Engineer: The target is a glycine N-acyltransferase-like protein from Sauria: SSKLQLLESVLRKGLPETVLVCGAVMHINRGNPAQYEVVVDSWPEFKAVLTRPRKEVVKDNRDYYANLHAAFYREEDACRTLLENKDAVDWDKAFQLQGLQDGLYQAVKVMAEARSVHMEPYFYQAVLHPNAAMLCQN

The starting nanobody, numbered sequentially rather than by an antibody scheme, is: QVQLQESGGGLVQAGGSLRLSCVASGRTFVPIVVVWFRQAPGKERKFVAAIIDRETEHAESVKGRFTISRDNAKNTVHLQMNSLKPEDTAVYYCHSGFQPTPMVYWGKGTQVTVSS

The two are predicted to dock like this:
């Protein structure tokens, strides 16, 4: 769409910090073979952006390999608000999160601890694992 | 599973050149996003260069000296490093970002040491 094309151009101007989200948006704009979508806090003046697979793609709540999220933010408050939004992130499913901003992982660690979700950190990536009780409800 | 392997590091005199490689084993296609980072002793990892599809970006500190490129036939991304300086001394890592079947992977790194 025209909104997604504009988003791609804006994200290119934010490189290198936007590179992971930009790659996902490029994929979406080139036929969307992975069935991904974009969530922003506002438009066109967004302060946080998240990419994720559509709900229908991730059928197994434990399949974090398929459930890859990428995020970029201009303001930490907008990032926290977006990641706390139940329509943006389903914390009852295992997922991966990528982004080049260290503050992302600081915020996610606090959110994961509050939800008893285990965060497994990597360089500019984390895997979020719901606890056993959450997985058993599935 | 996909693994990334960095290679091509070594000891080189200032002004010299090295060519680093990042190979994505077990793949039938090259990842859309590949990023090189480096980490000097006691410091944080820093962005060096990225290739996103056919487009490249380089950190200001390496522009004109380093060139990232892609060889789809060998499923390999390269970092050509020319005019090396002692401040380029670091462990260099490659990382793959988004792709249709996302996987979590980082390489183990390759040491580059530039002597004056």
């Amino acid at each position: 769409s025209s909104k997604l094309q504009l988003l791609e151009s804006v994200l290119r101007k934010g490189l290198p910090e936007t590179v992971l989200v930009c790659g996902a948006v490029m994929h979406i704009n080139r036929g969307n073979p992975a069935q991904y979508e974009v969530v922003v806090d506002s438009w066109p003046e967004f302060k946080a952006v998240l990419t994720r697979p559509r709900k229908e793609v991730v059928k197994d709540n434990r399949d974090y390999y398929a459930n890859l999220h990428a995020a970029f933010y201009r303001e930490e408050d907008a990032c926290r608000t977006l990641l706390e939004n139940k329509d943006a992130v389903d914390w009852d499913k295992a997922f991966q999160l990528q982004g080049l901003q260290d503050g992302l992982y600081q915020a996610v660690k606090v959110m994961a601890e509050a939800r008893s979700v285990h965060m497994e950190p990597y360089f500019y990536q984390a895997v979020l694992h719901p606890n056993a009780a959450m997985l058993c409800q599935n | 599973q996909v693994q990334l392997q960095e290679s091509g590091g070594g000891l080189v005199q200032a002004g010299g050149s090295l060519r680093l490689s990042c190979v994505a084993s077990g793949r039938t296609f090259v990842p859309i996003v590949v990023v090189w980072f480096r980490q000097a002793p006691g410091k944080e990892r820093k962005f060096v260069a990225a290739i996103i599809d056919r487009e490249t970006e380089h950190a200001e500190s390496v522009k004109g000296r380093f060139t990232i490129s892609r060889d789809n036939a060998k499923n390999t991304v390269h970092l050509q490093m020319n005019s090396l300086k002692p401040e380029d001394t670091a462990v260099y890592y490659c990382h793959s970002g988004f792709q249709p079947t996302p996987m979590v992977y980082w390489g183990k790194g390759t040491q580059v040491t530039v002597s004056s």

What does the site look like?

Analyst: The target offers a largely helical stretch from R12 to R30, with hydrophobic L15, V19 and M26 between those arginines. Nearby lie its Y36, L68 and F123 to Q125. All structures and binding effects here come from a prediction model, not from laboratory tests.

Engineer: How does D53S with P100S fare against the starting template?

Analyst: About equally, by prediction, so the template stays. In CDR2, D53 only grazes target M26 and R30, and serine still grazes M26. In CDR3, P100 brushes target H27 and A34, while serine has no steady partner. There seems little to lose.

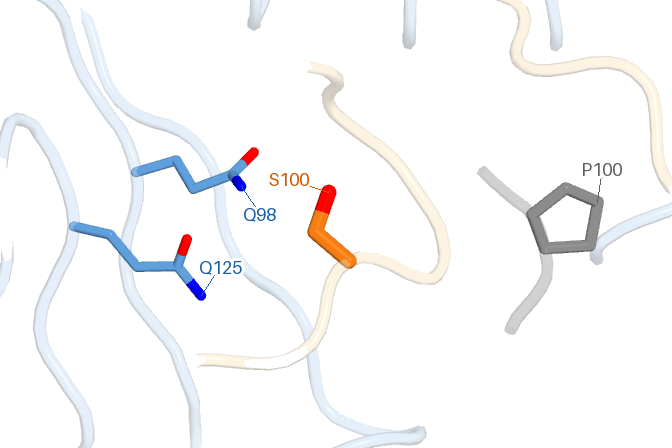
P100S near target Q98 and Q125, with the old binder overlaid on the new pose (old side chain gray, new orange, target blue). Throughout, dashed lines are the polar contacts of just the one model drawn; the text counts only contacts that most of the models share.

Engineer: Is binding preserved, improved or reduced following P100E and M103W?

Analyst: Improved, the model says, and this becomes the template. In CDR3, M103 rests on target Y65, whereas tryptophan packs against target L20 and Q98 and hydrogen-bonds to the L20 backbone. E100 makes only glancing contact. The pose shifts, and binder P102 takes over target A24 and Y36 from binder F98. Neither change can be credited alone.

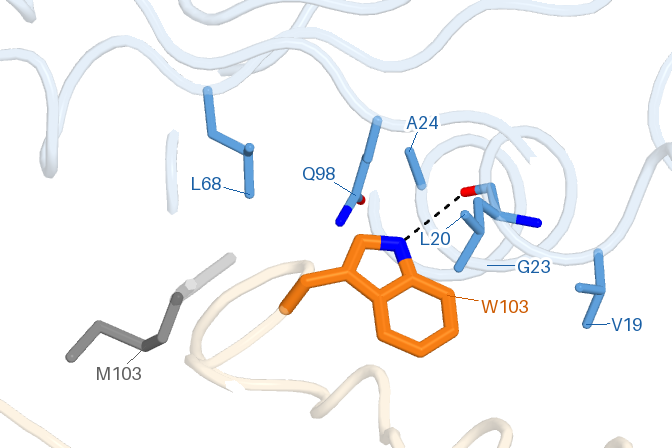
M103W near target L20 and Q98, with the old binder overlaid on the new pose.

Engineer: Can I order D53E, E57A and V104S together without losing binding?

Analyst: Yes, binding is predicted to improve, and all three enter the template. In this pose D53 already forms salt bridges with target R12 and R30; the longer glutamate keeps both and also lies against M26. E57 merely skims target L15, while alanine packs on P16. V104 has no steady partner, but serine makes a backbone hydrogen bond to target Y65.

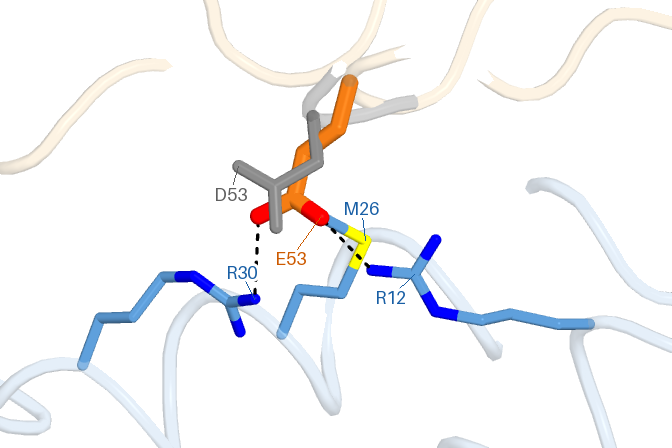
D53E with target R12, M26 and R30.

Engineer: What follows from V35E, P102S and S104T?

Analyst: Decline, predicted to be large, so the template stands. Binder V35 packs on target V19, P102 on target A24, H27 and Y36, and S104 bonds to target Y65. The variant has no reliable pose. A charge facing V19 is plausibly costly, but the culprit is uncertain.

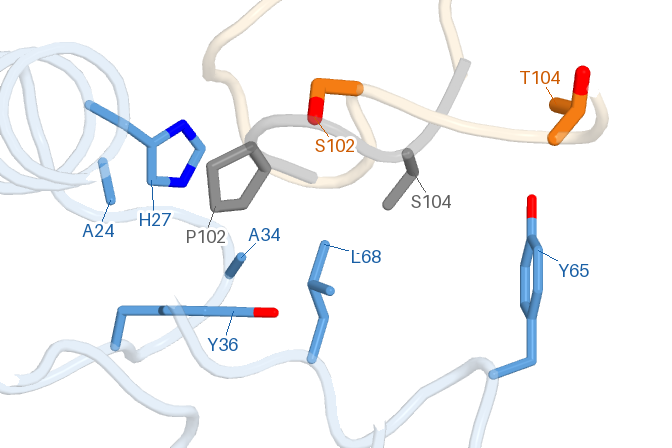
P102S and S104T overlaid on the earlier pose, near target A24, H27, Y36 and Y65.

Engineer: Do E53Q and Q99N make it a weaker binder?

Analyst: Yes, weaker in the model, so neither is kept. Glutamine turns the salt bridges with target R12 and R30 into hydrogen bonds, giving up the charge attraction. In CDR3, N99 lacks the backbone hydrogen bond that Q99 makes to target H27. Either loss could matter.

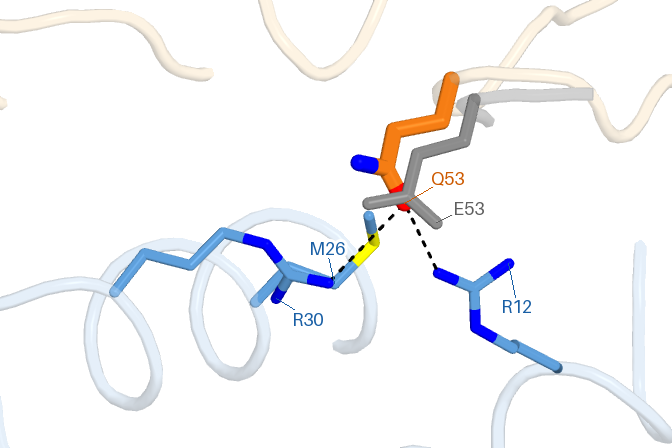
E53Q with target R12, M26 and R30.

Engineer: How does a design with V30P, E55D, P102L and W103G fare?

Analyst: Better, by prediction, and it is the new template. Binder position 30 has no steady contact either way. D55 retains the salt bridge to target R12, and L102 keeps packing on target A24 and Y36. Glycine surrenders the tryptophan's contacts with target V19, L20 and G23, while binder S104 gains packing on target L68 and a hydrogen bond to Q125. Removing bulk may let CDR3 settle differently; the tryptophan is evidently dispensable in this combination.

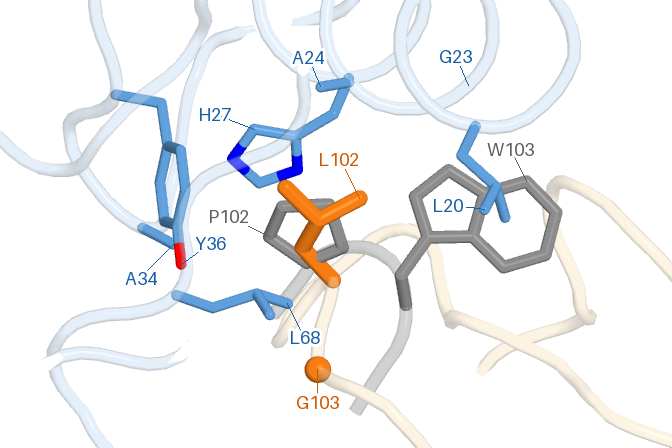
P102L and W103G near target L20, A24, Y36 and L68.

Engineer: Does I32V preserve, improve or reduce binding?

Analyst: Predicted binding is preserved, and the template keeps isoleucine. In CDR1, I32 covers target G23, M26 and H27. The smaller valine holds only M26, while binder I52 gains target V19. That extra reach appears unnecessary.

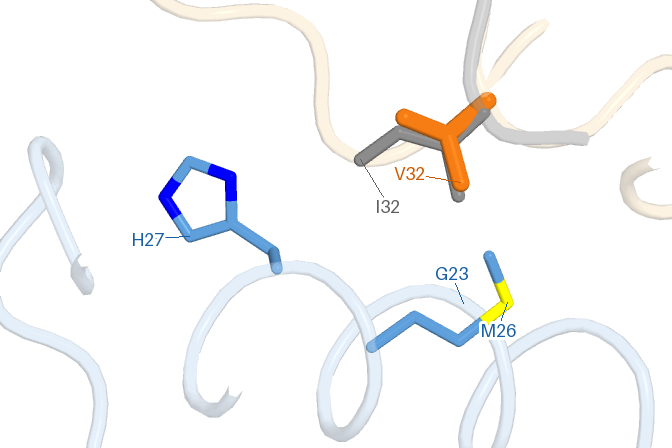
I32V with target G23, M26 and H27.

Engineer: Can I safely order E100P with S104R?

Analyst: No, binding is expected to drop, so the template stays. Proline packs on target H27 and A34, which E100 only brushes. Arginine trades the serine's contacts with target L68 and Q125 for Y64 and Y65, and binder L102 loses target Y36. The new contacts apparently fail to compensate.

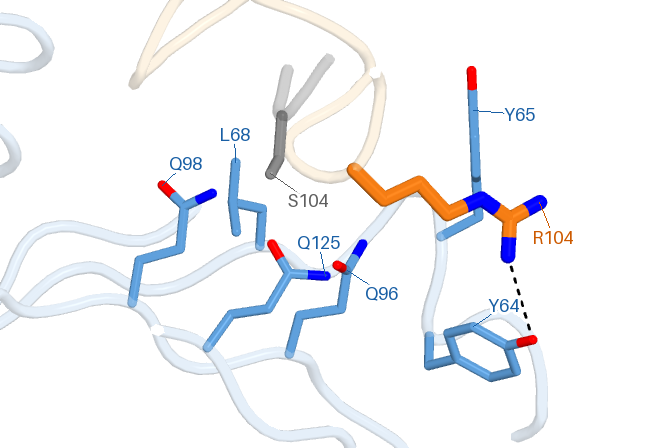
S104R with target Y64, Y65, L68 and Q125.

Engineer: A verdict on I32N with S104W?

Analyst: Decline, as modelled, and both are set aside. N32 hydrogen-bonds to target H27 but loses G23. W104 packs on target L68 and Q98, without the serine's bond to Q125. Losing that bond could be the cost, as could placing a polar group against target M26.

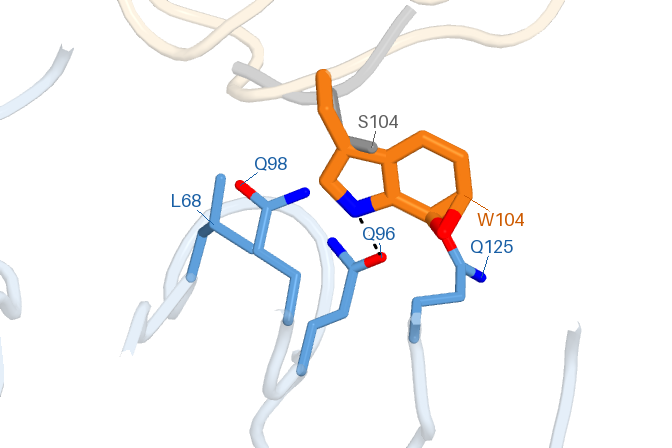
S104W with target L68, Q98 and Q125.

Engineer: Do E100L and S104A weaken binding?

Analyst: Yes, the prediction is weaker, leaving the template unchanged. L100 loses even the glutamate's light contacts. Alanine has no hydroxyl, and both the bond to target Q125 and the packing on L68 disappear. Binder L102 again leaves target Y36.

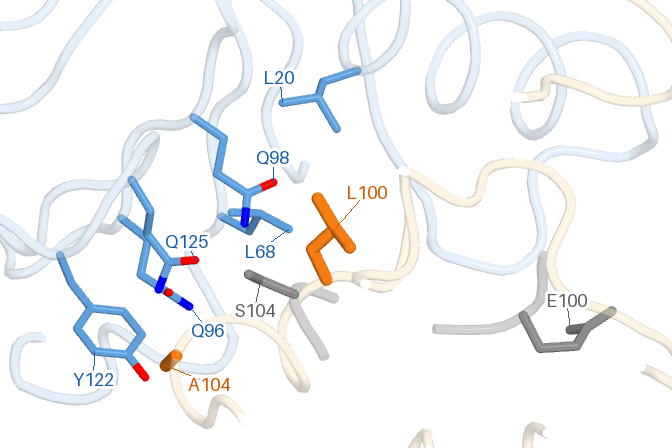
S104A and E100L, with the old binder overlaid on the new pose and target L68, Q98 and Q125 drawn.

Engineer: How does E100S with S104D compare with the template?

Analyst: It is predicted to fare worse and is dropped. S100 only grazes target A34. D104 is polar, yet merely skims target Q98 and Q125, so polarity alone seems not to replace serine. Once more, binder F98 takes target Y36 from L102.

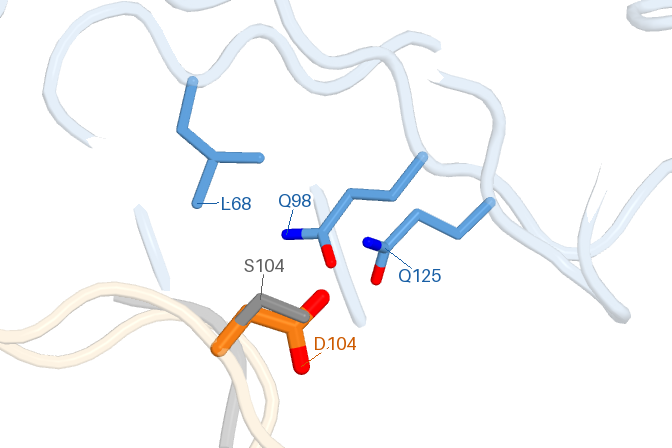
S104D with target L68, Q98 and Q125.

Engineer: What happens to binding with I32F, Q99L and E100L?

Analyst: It is reduced in the model, so the template holds. F32 keeps target M26 but exchanges G23 and H27 for R30. L99 loses the glutamine's hydrogen bonds to target H27 and R30, and L100 just brushes A34. Binder L102 loses target Y36, and S104 loses L68 and Q125, suggesting a disturbance along CDR3.

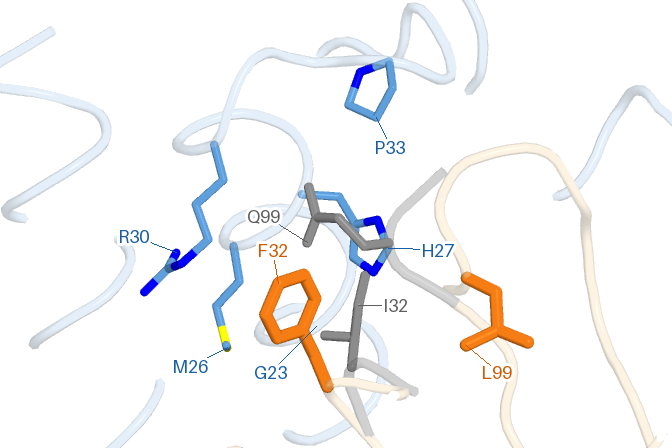
Q99L and I32F near target M26, H27 and R30.

Engineer: Can I order E53D with D55N without worry?

Analyst: No, predicted binding drops, and the template stays. The shorter D53 keeps its salt bridge to target R12 but loses R30. Neutral N55 packs on target L15 and replaces its salt bridge to R12 with a hydrogen bond. Both reach and charge plausibly matter here.

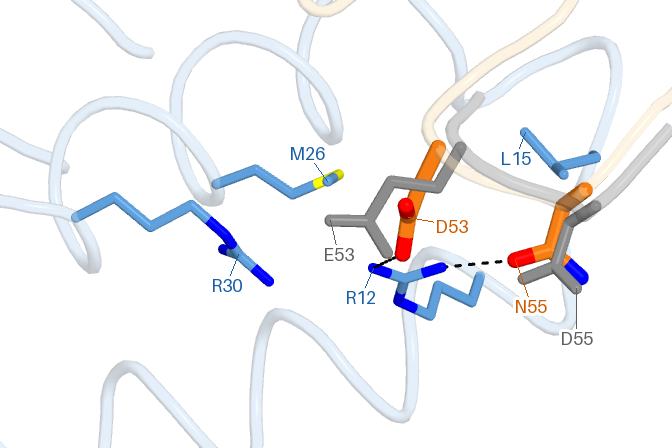
E53D and D55N with target R12, L15, M26 and R30.

Engineer: Sum up D55L, E100D, T101V and L102S.

Analyst: Decline, a large one by prediction, so none is kept. L55 packs on target R12 and L15 but cannot form a salt bridge. D100 settles against target H27 and P33, and position 101 still only grazes A34. S102 abandons target A24 and Y36 for A66. Both designs with serine at 102 fall steeply, though each carries other changes.

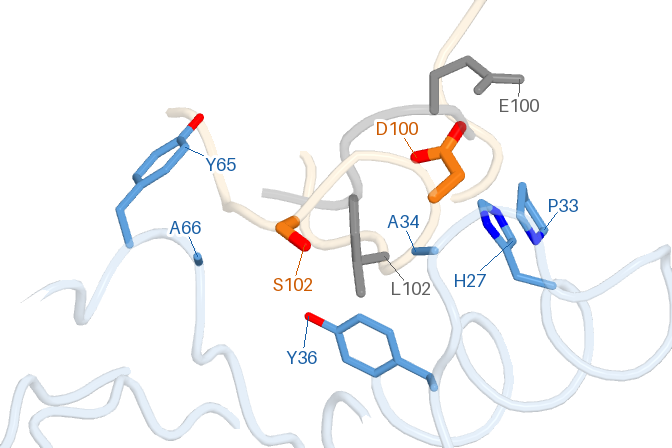
L102S and E100D near target H27, P33, Y36 and A66, with the old binder overlaid on the new pose.

Engineer: Does P31M make it a weaker binder?

Analyst: No, it is predicted to be stronger, and becomes the template. Neither residue at this CDR1 position touches the target steadily. Elsewhere, binder I52 gains target V19 and binder H95 hydrogen-bonds to target Q98. Removing proline may relax the loop, but local contacts do not explain the gain.

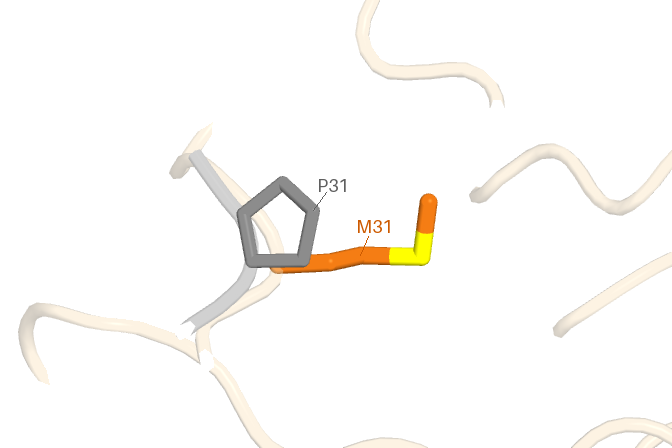
P31M, with no target residue close enough to be drawn.

Engineer: Which design is best overall?

Analyst: That one, predicted to bind far better than the start, with a confidently modelled interface: QVQLQESGGGLVQAGGSLRLSCVASGRTFPMIVVVWFRQAPGKERKFVAAIIERDTAHAESVKGRFTISRDNAKNTVHLQMNSLKPEDTAVYYCHSGFQETLGSYWGKGTQVTVSS

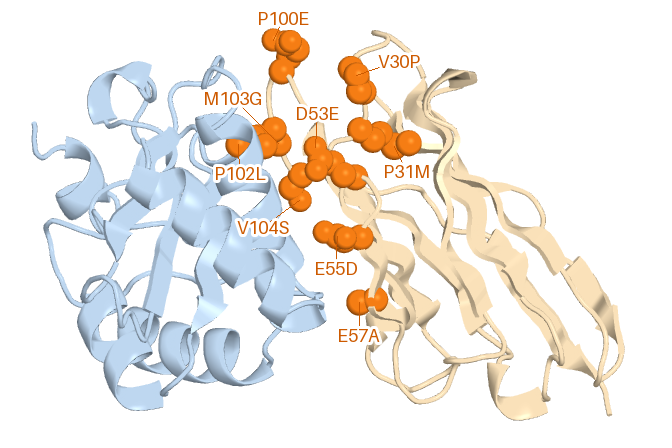
The final complex, target pale blue and binder pale orange, with side chains that differ from the start as orange spheres.

Engineer: What does this target want from a binder?

Analyst: The predictions favor acids at binder positions 53 and 55, with glutamate at 53 spanning target R12 and R30. They favor hydrophobic residues along the target's L15 to H27 stretch: isoleucine or valine at binder 32, plus V33, A50, I52 and A57. Framework F37, R45 and F47 cover target P16, L100, F123 and Y124.

In CDR3, they favor Q99 bonding to target H27, nonpolar leucine at 102 against A24 and Y36, and a small serine at 104 bonding to Q125. Binder E100 may help position that loop, and methionine is preferred over proline at 31.

They argue against neutralizing the CDR2 acids, putting charge at 35 or serine at 102, and replacing Q99 or S104, although those lessons all come from combined changes.